A minibinder against a bacterial DUF4440 protein

Our target is a bacterial protein containing a DUF4440 domain, and the sequence here may cover just one domain of it. The site spans several strands, their adjoining loops and the edge of a helix, mixing aromatic and aliphatic side chains with charged ones.

Target sequence: MKRRGLLMGLMLAAGLAQAAPPAELLAQLKAQSDVWDQAIVRRDRAAIEANMADDFRQIDGRGNVETKASFVEGLVSPDLVIDPYTVEDFEVRVYGDTALLSGRTRMTGRYQGQAFKSHYRYIDIYVKRGGAWKIVSVQISRIPEP

Starting minibinder, 79 residues: GRYRMKLTKVGSGLYEASEYDEDTGEEVASLPASYDDFDLEEAYRYADSIEDPEQAERIRRLVKSLNRFFRFVDADDDQ

This is the structural model for those sequences.
């Protein structure tokens, strides 16, 4: 008798469900991101740099690539004022030693006397190296105003 | 005198970067730019084409200022 037994293994694709990241890690990364945002508003170079990998790159909303040094120099410039800001739609996804933090920000400030406002969605990529999570990349996409 | 850079919105998506003497108010350099058309490499090529080295350096500073500012402005928000 040759019934091809139902290879119920075909149905078990659901057995590949990903384990959720530990809640403590998600809270840690959220807190680390919040601390970095606060340091940026204060122009605290040491705190800004402490969160960043040496090989950090930013891709801005215009497609320009910036190194860590150039990114930090811009953020701590006395010509820049960033008003306190919050993050909306914050999400963390963890893939082993890589984490993707995303959110939306409505930022306001002044640069060299000119007021600006910006609404953007970002992705911040963190990598764990030597037991520490550091940001290695930022990419920004502008969200058009209606 | 002491020199300071200033950015001014002059129209929809249009900005002017300028450097002026704080003591006299005299503008010593300016560079208009459109957010939609700004190309960093082209802007530096323009600065490099300026024969007077002091003026070329002023324009390079204005290019750097515009580039930094355009990272913060909303492309679709003229306000």
């Amino acid at each position: 008798m040759k019934r091809r037994g139902l290879l119920m293994g075909l149905m078990l694709a659901a057995g590949l469900a990903q384990a959720a990241p530990p809640a403590e890690l998600l809270a840690q990364l959220k807190a680390q991101s919040d601390v970095w945002d606060q340091a940026i508003v204060r122009r605290d170079r040491a705190a800004i740099e402490a969160n960043m990998a040496d090989d950090f790159r930013q891709i801005d909303g215009r497609g320009n690539v910036e190194t860590k040094a150039s990114f930090v120099e811009g953020l701590v410039s006395p010509d820049l004022v960033i008003d306190p800001y919050t993050v909306e739609d914050f999400e963390v996804r963890v893939y082993g030693d890589t984490a993707l933090l995303s959110g939306r920000t409505r930022m306001t400030g002044r640069y060299q006397g000119q007021a600006f406002k910006s609404h953007y969605r970002y992705i911040d990529i963190y990598v764990k190296r030597g037991g520490a999570w550091k940001i290695v990349s930022v990419q920004i996409s502008r969200i058009p105003e209606p | 005198g002491r020199y300071r850079m200033k950015l001014t919105k002059v129209g929809s998506g249009l900005y002017e970067a300028s450097e002026y003497d704080e003591d006299t108010g005299e503008e010593v350099a300016s560079l208009p730019a459109s957010y939609d058309d700004f190309d960093l490499e082209e802007a530096y090529r323009y600065a490099d084409s300026i024969e007077d080295p002091e003026q070329a350096e002023r324009i390079r500073r204005l290019v750097k200022s515009l580039n930094r500012f355009f990272r913060f402005v909303d492309a679709d928000d003229d306000q």

Every effect we discuss rests on how a modelled interface is rated, so structures and outcomes alike are computed, not measured.

At the outset, the binder's second helix lays Arg68, Phe69 and Phe72 against a target surface that includes Leu80, Tyr111 and Phe116. Binder Leu7, Lys9 and Tyr15 meet the target around Gln112 and Gln114. Binder Tyr35, Phe38 and Phe70 gather at target Arg62, while binder Arg71 forms a salt bridge with target Glu66. Each trial makes a mutation in the binder and is compared with the incumbent, the best design so far.

Trial 1. With S65L, predicted binding is reduced. Ser65, in the second helix, hydrogen-bonds to target Gln112; leucine cannot, and instead packs against target Tyr111 and Gln112. Contacts appear elsewhere, including binder Phe72 with target Met107, but binder Leu7 and Lys9 lose their backbone hydrogen bonds to the target, and binder Phe69 leaves target Phe116. The bulkier side chain probably dislodges this edge of the interface, so we keep serine.

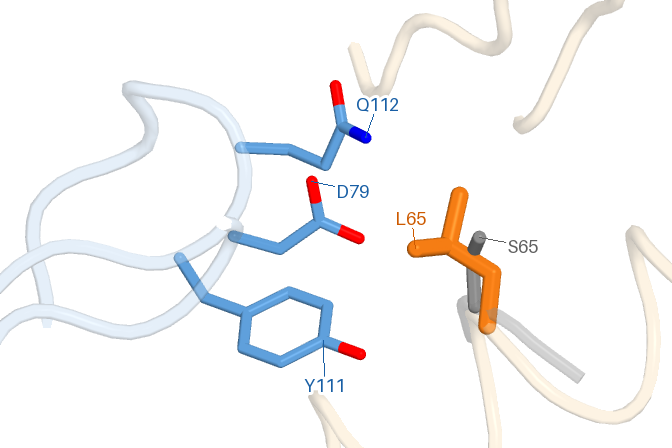
S65L beside target Asp79, Tyr111 and Gln112, with the old side chain gray, the new one orange and the target's residues blue. Dashes in these pictures mark polar contacts in a single prediction; some don't hold up in repeat predictions, and the text doesn't count them.

Trial 2. F70N is predicted to be severely damaging. Phe70, on the same helix, rests against target Arg62, and an aromatic face is a good partner for arginine's flat, charged group. With asparagine, the model can no longer place the binder reliably. Losing that broad surface is a plausible cause, and phenylalanine stays.

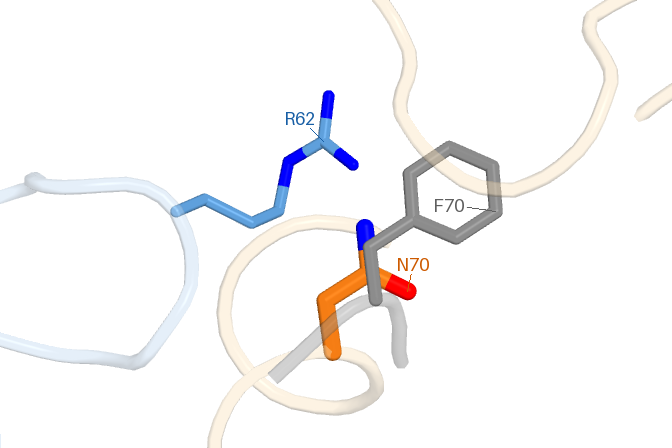
F70N near target Arg62, with the variant laid onto the earlier design's pose.

Trial 3. D76N leaves predicted binding essentially unchanged. In the binder's tail, either side chain only grazes target Pro144 and Glu145. Binder Phe72 picks up target Met107, but neither this nor removing a negative charge near a glutamate brings a clear benefit. The incumbent stands.

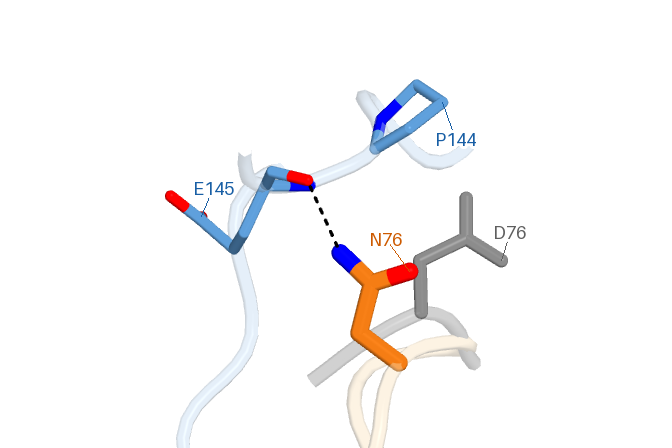
D76N with target Pro144 and Glu145.

Trial 4. K64N is predicted to be tolerated, with no real gain or loss. Although position 64 belongs to the binder's second helix, neither lysine nor asparagine makes a lasting contact with the target, which probably explains the indifference. We leave the lysine in place.

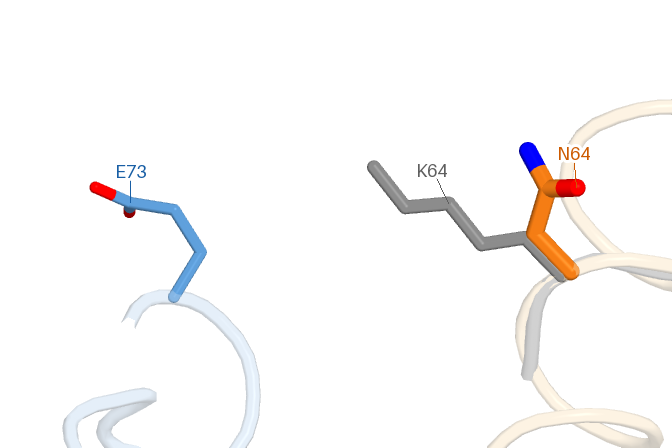
K64N with target Glu73.

Trial 5. K9S underperforms in silico. Lys9, in the first strand, has a backbone hydrogen bond with target Gln114, and the serine variant has no dependable pose. Serine has the same backbone atoms, so the contact alone does not explain the loss. Perhaps the long side chain helps hold the strand in position. Lysine is retained.

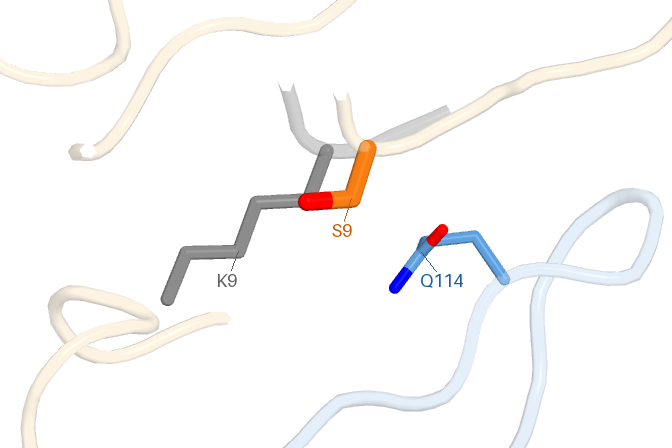
K9S with target Gln114.

Trial 6. For Y35H, predicted binding is about the same. Tyr35, in a binder loop, packs against target Arg62 and makes a backbone hydrogen bond with it. Histidine keeps the bond but gives up the packing. Meanwhile, binder Asp74 gains a hydrogen bond to target Ser118, and binder Arg71 slips off target Asp60. The larger ring seems dispensable, but with nothing gained, the incumbent remains.

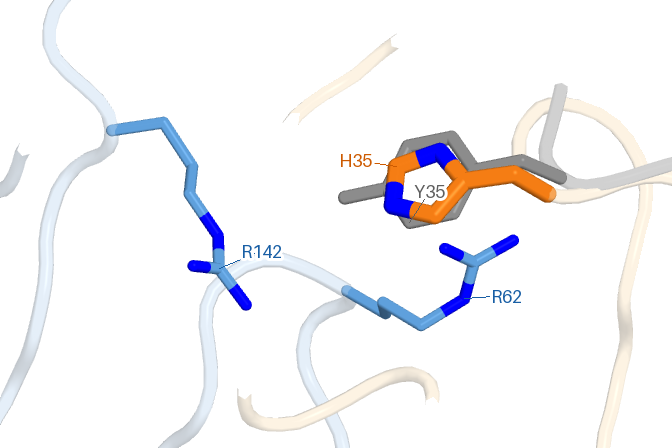
Y35H with target Arg62 and Arg142.

Trial 7. F38V sharply reduces predicted binding. Phe38 is another loop residue with a backbone hydrogen bond to target Arg62, and with valine the binder's placement becomes uncertain. Since that contact is through the backbone, we can only infer that the ring supports the loop's shape in a way a small, branched side chain cannot. The mutation is dropped.

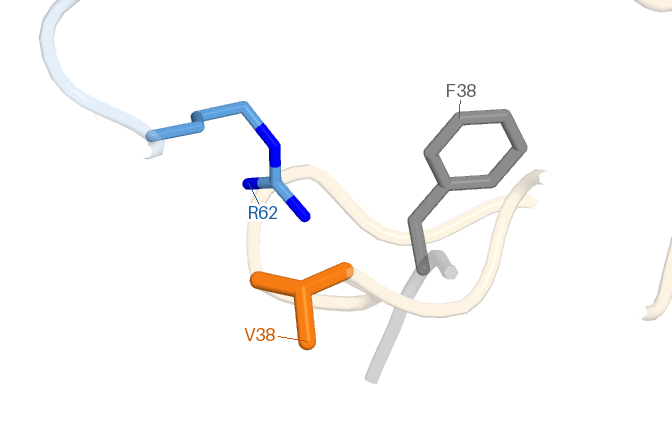
F38V near target Arg62, with the variant superposed on the earlier design's pose.

Trial 8. L7F underperforms badly in silico. Leu7, in the first strand, packs against target Tyr111 and Gln112, and pairs backbone to backbone with Gln112. Phenylalanine yields no trustworthy arrangement of the complex. It is hydrophobic too, but its rigid ring may be too large for a spot where the backbones must come close. We keep leucine.

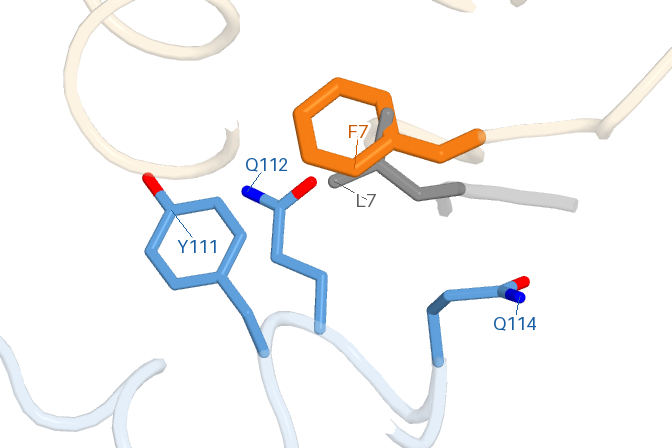
L7F with target Tyr111, Gln112 and Gln114.

Trial 9. F38W is predicted to be highly damaging. The incumbent's backbone hydrogen bond from this position to target Arg62 again gives way to an unresolved pose. So aromatic character is not enough. With both a smaller and a larger side chain faring poorly, the likely requirement is a close fit that supports the loop, and Phe38 stays.

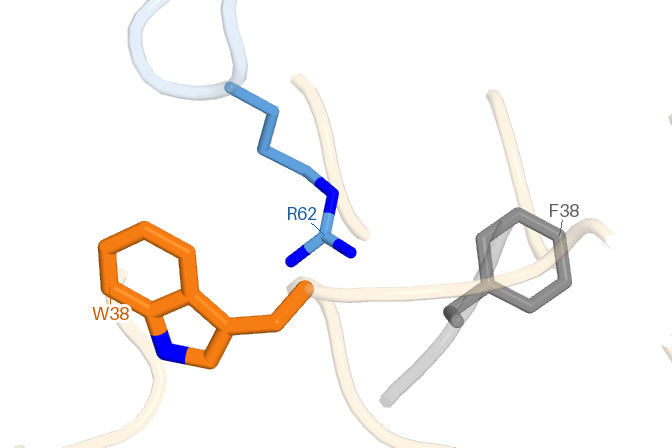
F38W near target Arg62, with the variant laid onto the earlier design's pose.

Trial 10. After D77Q, predicted binding is effectively unchanged. Asp77, in the tail, only brushes target Lys117, and glutamine finds no stable partner. Binder Phe72 also loses its backbone hydrogen bond to target Ser118, at no evident cost. The mutation is not carried forward.

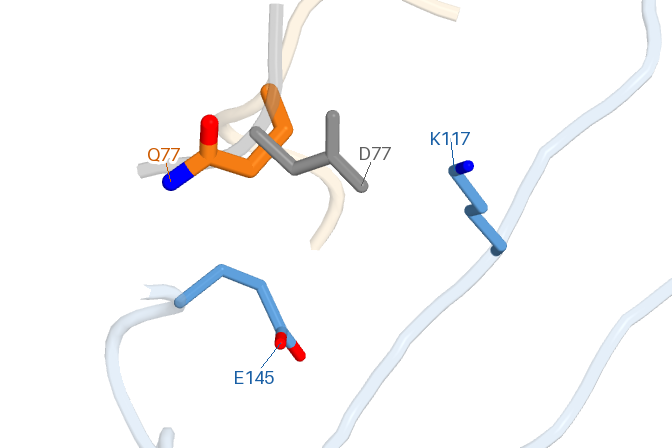
D77Q with target Lys117 and Glu145.

Trial 11. D77E is predicted to be neutral. Glutamate keeps the negative charge and extends its reach, yet it trades the faint contact with target Lys117 for no persistent contact at all. Taken with the glutamine result, this suggests that position 77 contributes little in this design, charged or not. Aspartate remains.

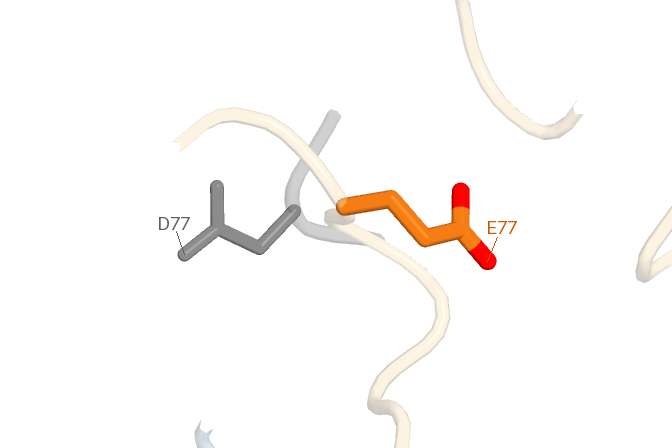
D77E, with the old binder laid onto the new pose and no target residue close enough to be drawn.

Trial 12. With V73Q, predicted binding is greatly improved. Val73, just past the second helix, only skims target Phe116, Lys117, Ser118 and Arg142. Glutamine packs against target Phe116 and hydrogen-bonds to the backbone of target Lys117. Next door, binder Phe72 adds contacts with target Ile82 and Met107. The longer side chain appears to suit an exposed strand, offering carbon for packing and an amide for the backbone, and it may seat Phe72 more deeply. This variant becomes the incumbent.

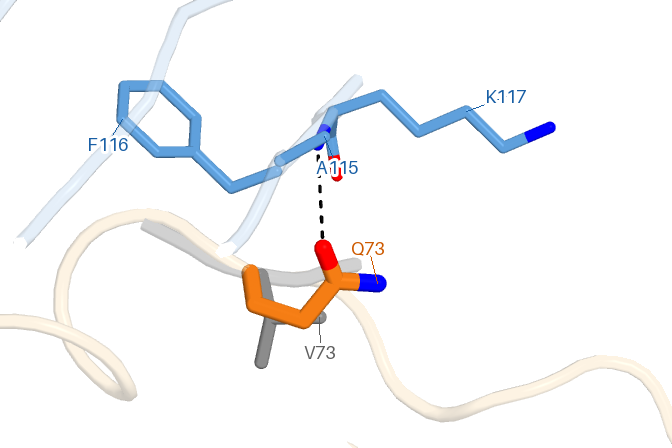
V73Q with target Ala115, Phe116 and Lys117.

Trial 13. M5R outperforms the new incumbent in silico. Position 5 lies in the binder's first strand, and methionine and arginine alike make only marginal contact with target Gln112. The contacts therefore do not explain the gain, though a charged side chain may be more comfortable at an exposed position. We carry Arg5 forward along with Gln73.

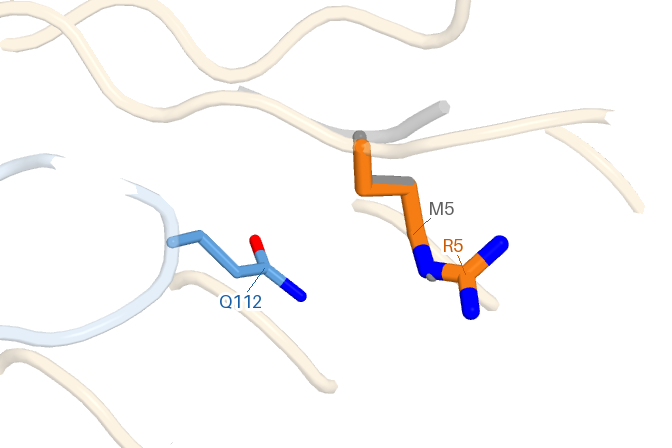
M5R with target Gln112.

Trial 14. F72L reduces predicted binding. Phe72, at the end of the second helix, packs against target Leu80, Ile82, Met107 and Phe116, with a backbone hydrogen bond to target Ser118. Leucine keeps Leu80 and Phe116 and adds target Tyr111, but loses the rest. Farther off, binder Tyr35 and Phe38 lose their bonds to target Arg62, and at target Asn64 a hydrogen bond from binder Asn67 gives way to packing by binder Arg71. Leucine probably underfills the pocket and lets the binder shift, so the incumbent holds.

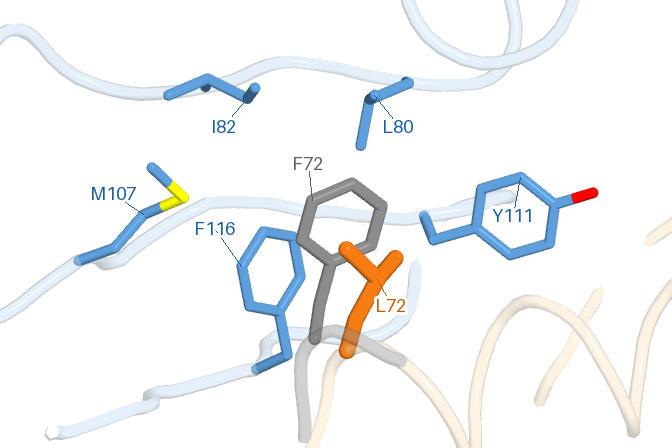
F72L with target Leu80, Ile82, Met107, Tyr111 and Phe116.

Trial 15. F69I falls far short of the incumbent in silico. In the second helix, isoleucine touches the same target residues as phenylalanine: Tyr111, Gln114 and Phe116. Binder Asp74 even gains a hydrogen bond to target Ser118. The identity of the partners cannot account for the drop. Possibly a flat ring fits these aromatic neighbours better, or the branched isoleucine suits the helix less well. Phe69 is kept.

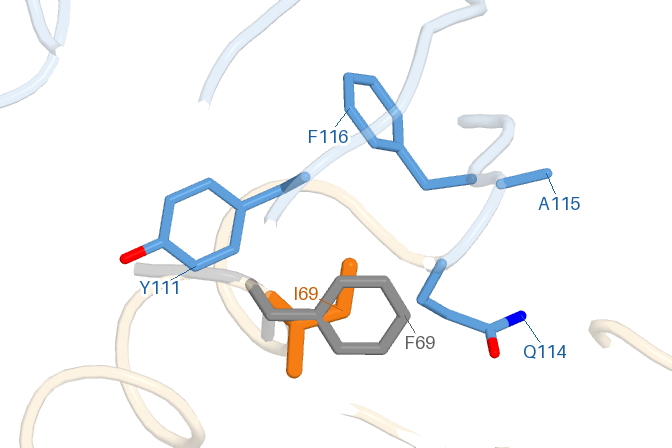
F69I with target Tyr111, Gln114, Ala115 and Phe116.

Trial 16. F72W is predicted to be strongly damaging. Tryptophan preserves the packing on target Leu80 and Phe116 and the backbone hydrogen bond to target Ser118, but loses target Ile82 and Met107. Leucine loses those same partners. The pocket seems to select for shape, with leucine too small to reach its depth and tryptophan too broad to enter fully. We stay with phenylalanine.

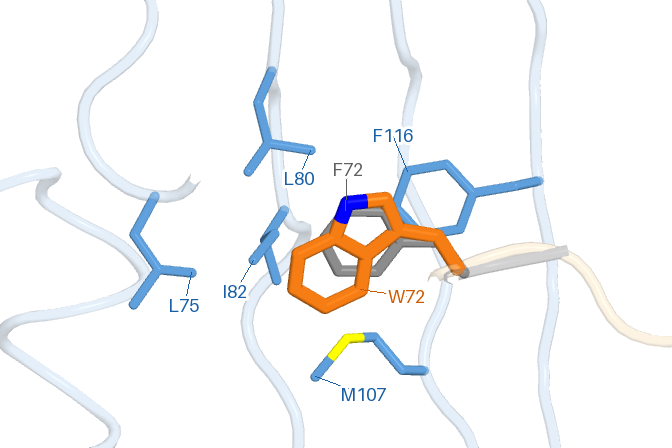
F72W with target Leu75, Leu80, Ile82, Met107 and Phe116.

Trial 17. A75I leaves predicted binding much as it was. Ala75, in the tail, hardly reaches target Arg142. Isoleucine packs against target Lys117, Ser118, His119 and Glu145, and forms a backbone-to-backbone hydrogen bond with Lys117. Added contact need not mean added benefit, perhaps because a hydrophobic side chain gains little on so polar a surface. The mutation is not adopted.

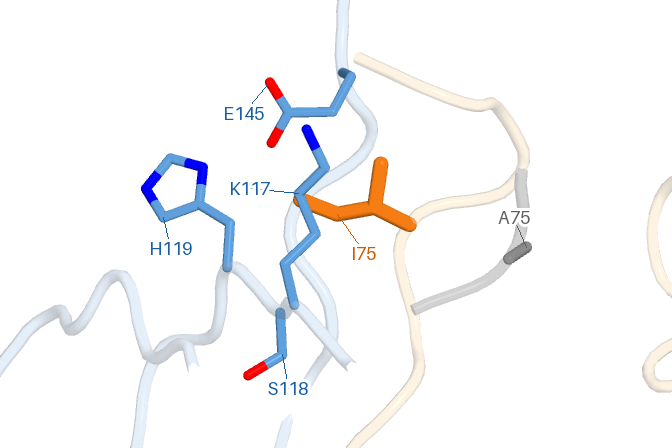
A75I with target Lys117, Ser118, His119 and Glu145, the old binder laid onto the new pose.

The best design overall carries V73Q and M5R. It far outperforms the starting design in silico, and its interface is modelled with confidence.

Final sequence: GRYRRKLTKVGSGLYEASEYDEDTGEEVASLPASYDDFDLEEAYRYADSIEDPEQAERIRRLVKSLNRFFRFQDADDDQ

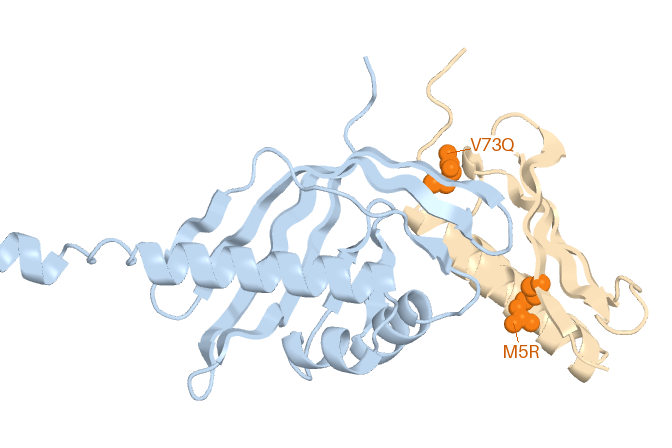
The whole final complex, with the target pale blue, the binder pale orange and the side chains that differ from the start as orange spheres.

So what does this target want from a binder? The predictions favor a closely fitted aromatic core, with binder Phe72 among target Leu80, Ile82, Met107 and Phe116, and binder Phe69 against target Tyr111, Gln114 and Phe116. Beside that core, they favor glutamine at binder position 73, long enough to pack and polar enough to bond to the backbone of target Lys117.

On one flank, the modelled interface prefers binder Leu7, Lys9 and a small, hydrogen-bonding Ser65 around target Gln112 and Gln114, with arginine at binder position 5 for reasons that remain unclear. On the other, it prefers binder Phe70 against target Arg62, and binder Phe38 in the loop that bonds to it. The final model also has salt bridges from binder Arg71 to target Glu66 and from binder Asp74 to target Arg142, though no trial tests them directly.

Binder positions 35, 64 and 75 to 77 accept the substitutions tried, with little predicted reward. What the predictions advise against is resizing the key phenylalanines, adding bulk at binder positions 7 or 65, shortening Lys9, and assuming that more contacts make a better design.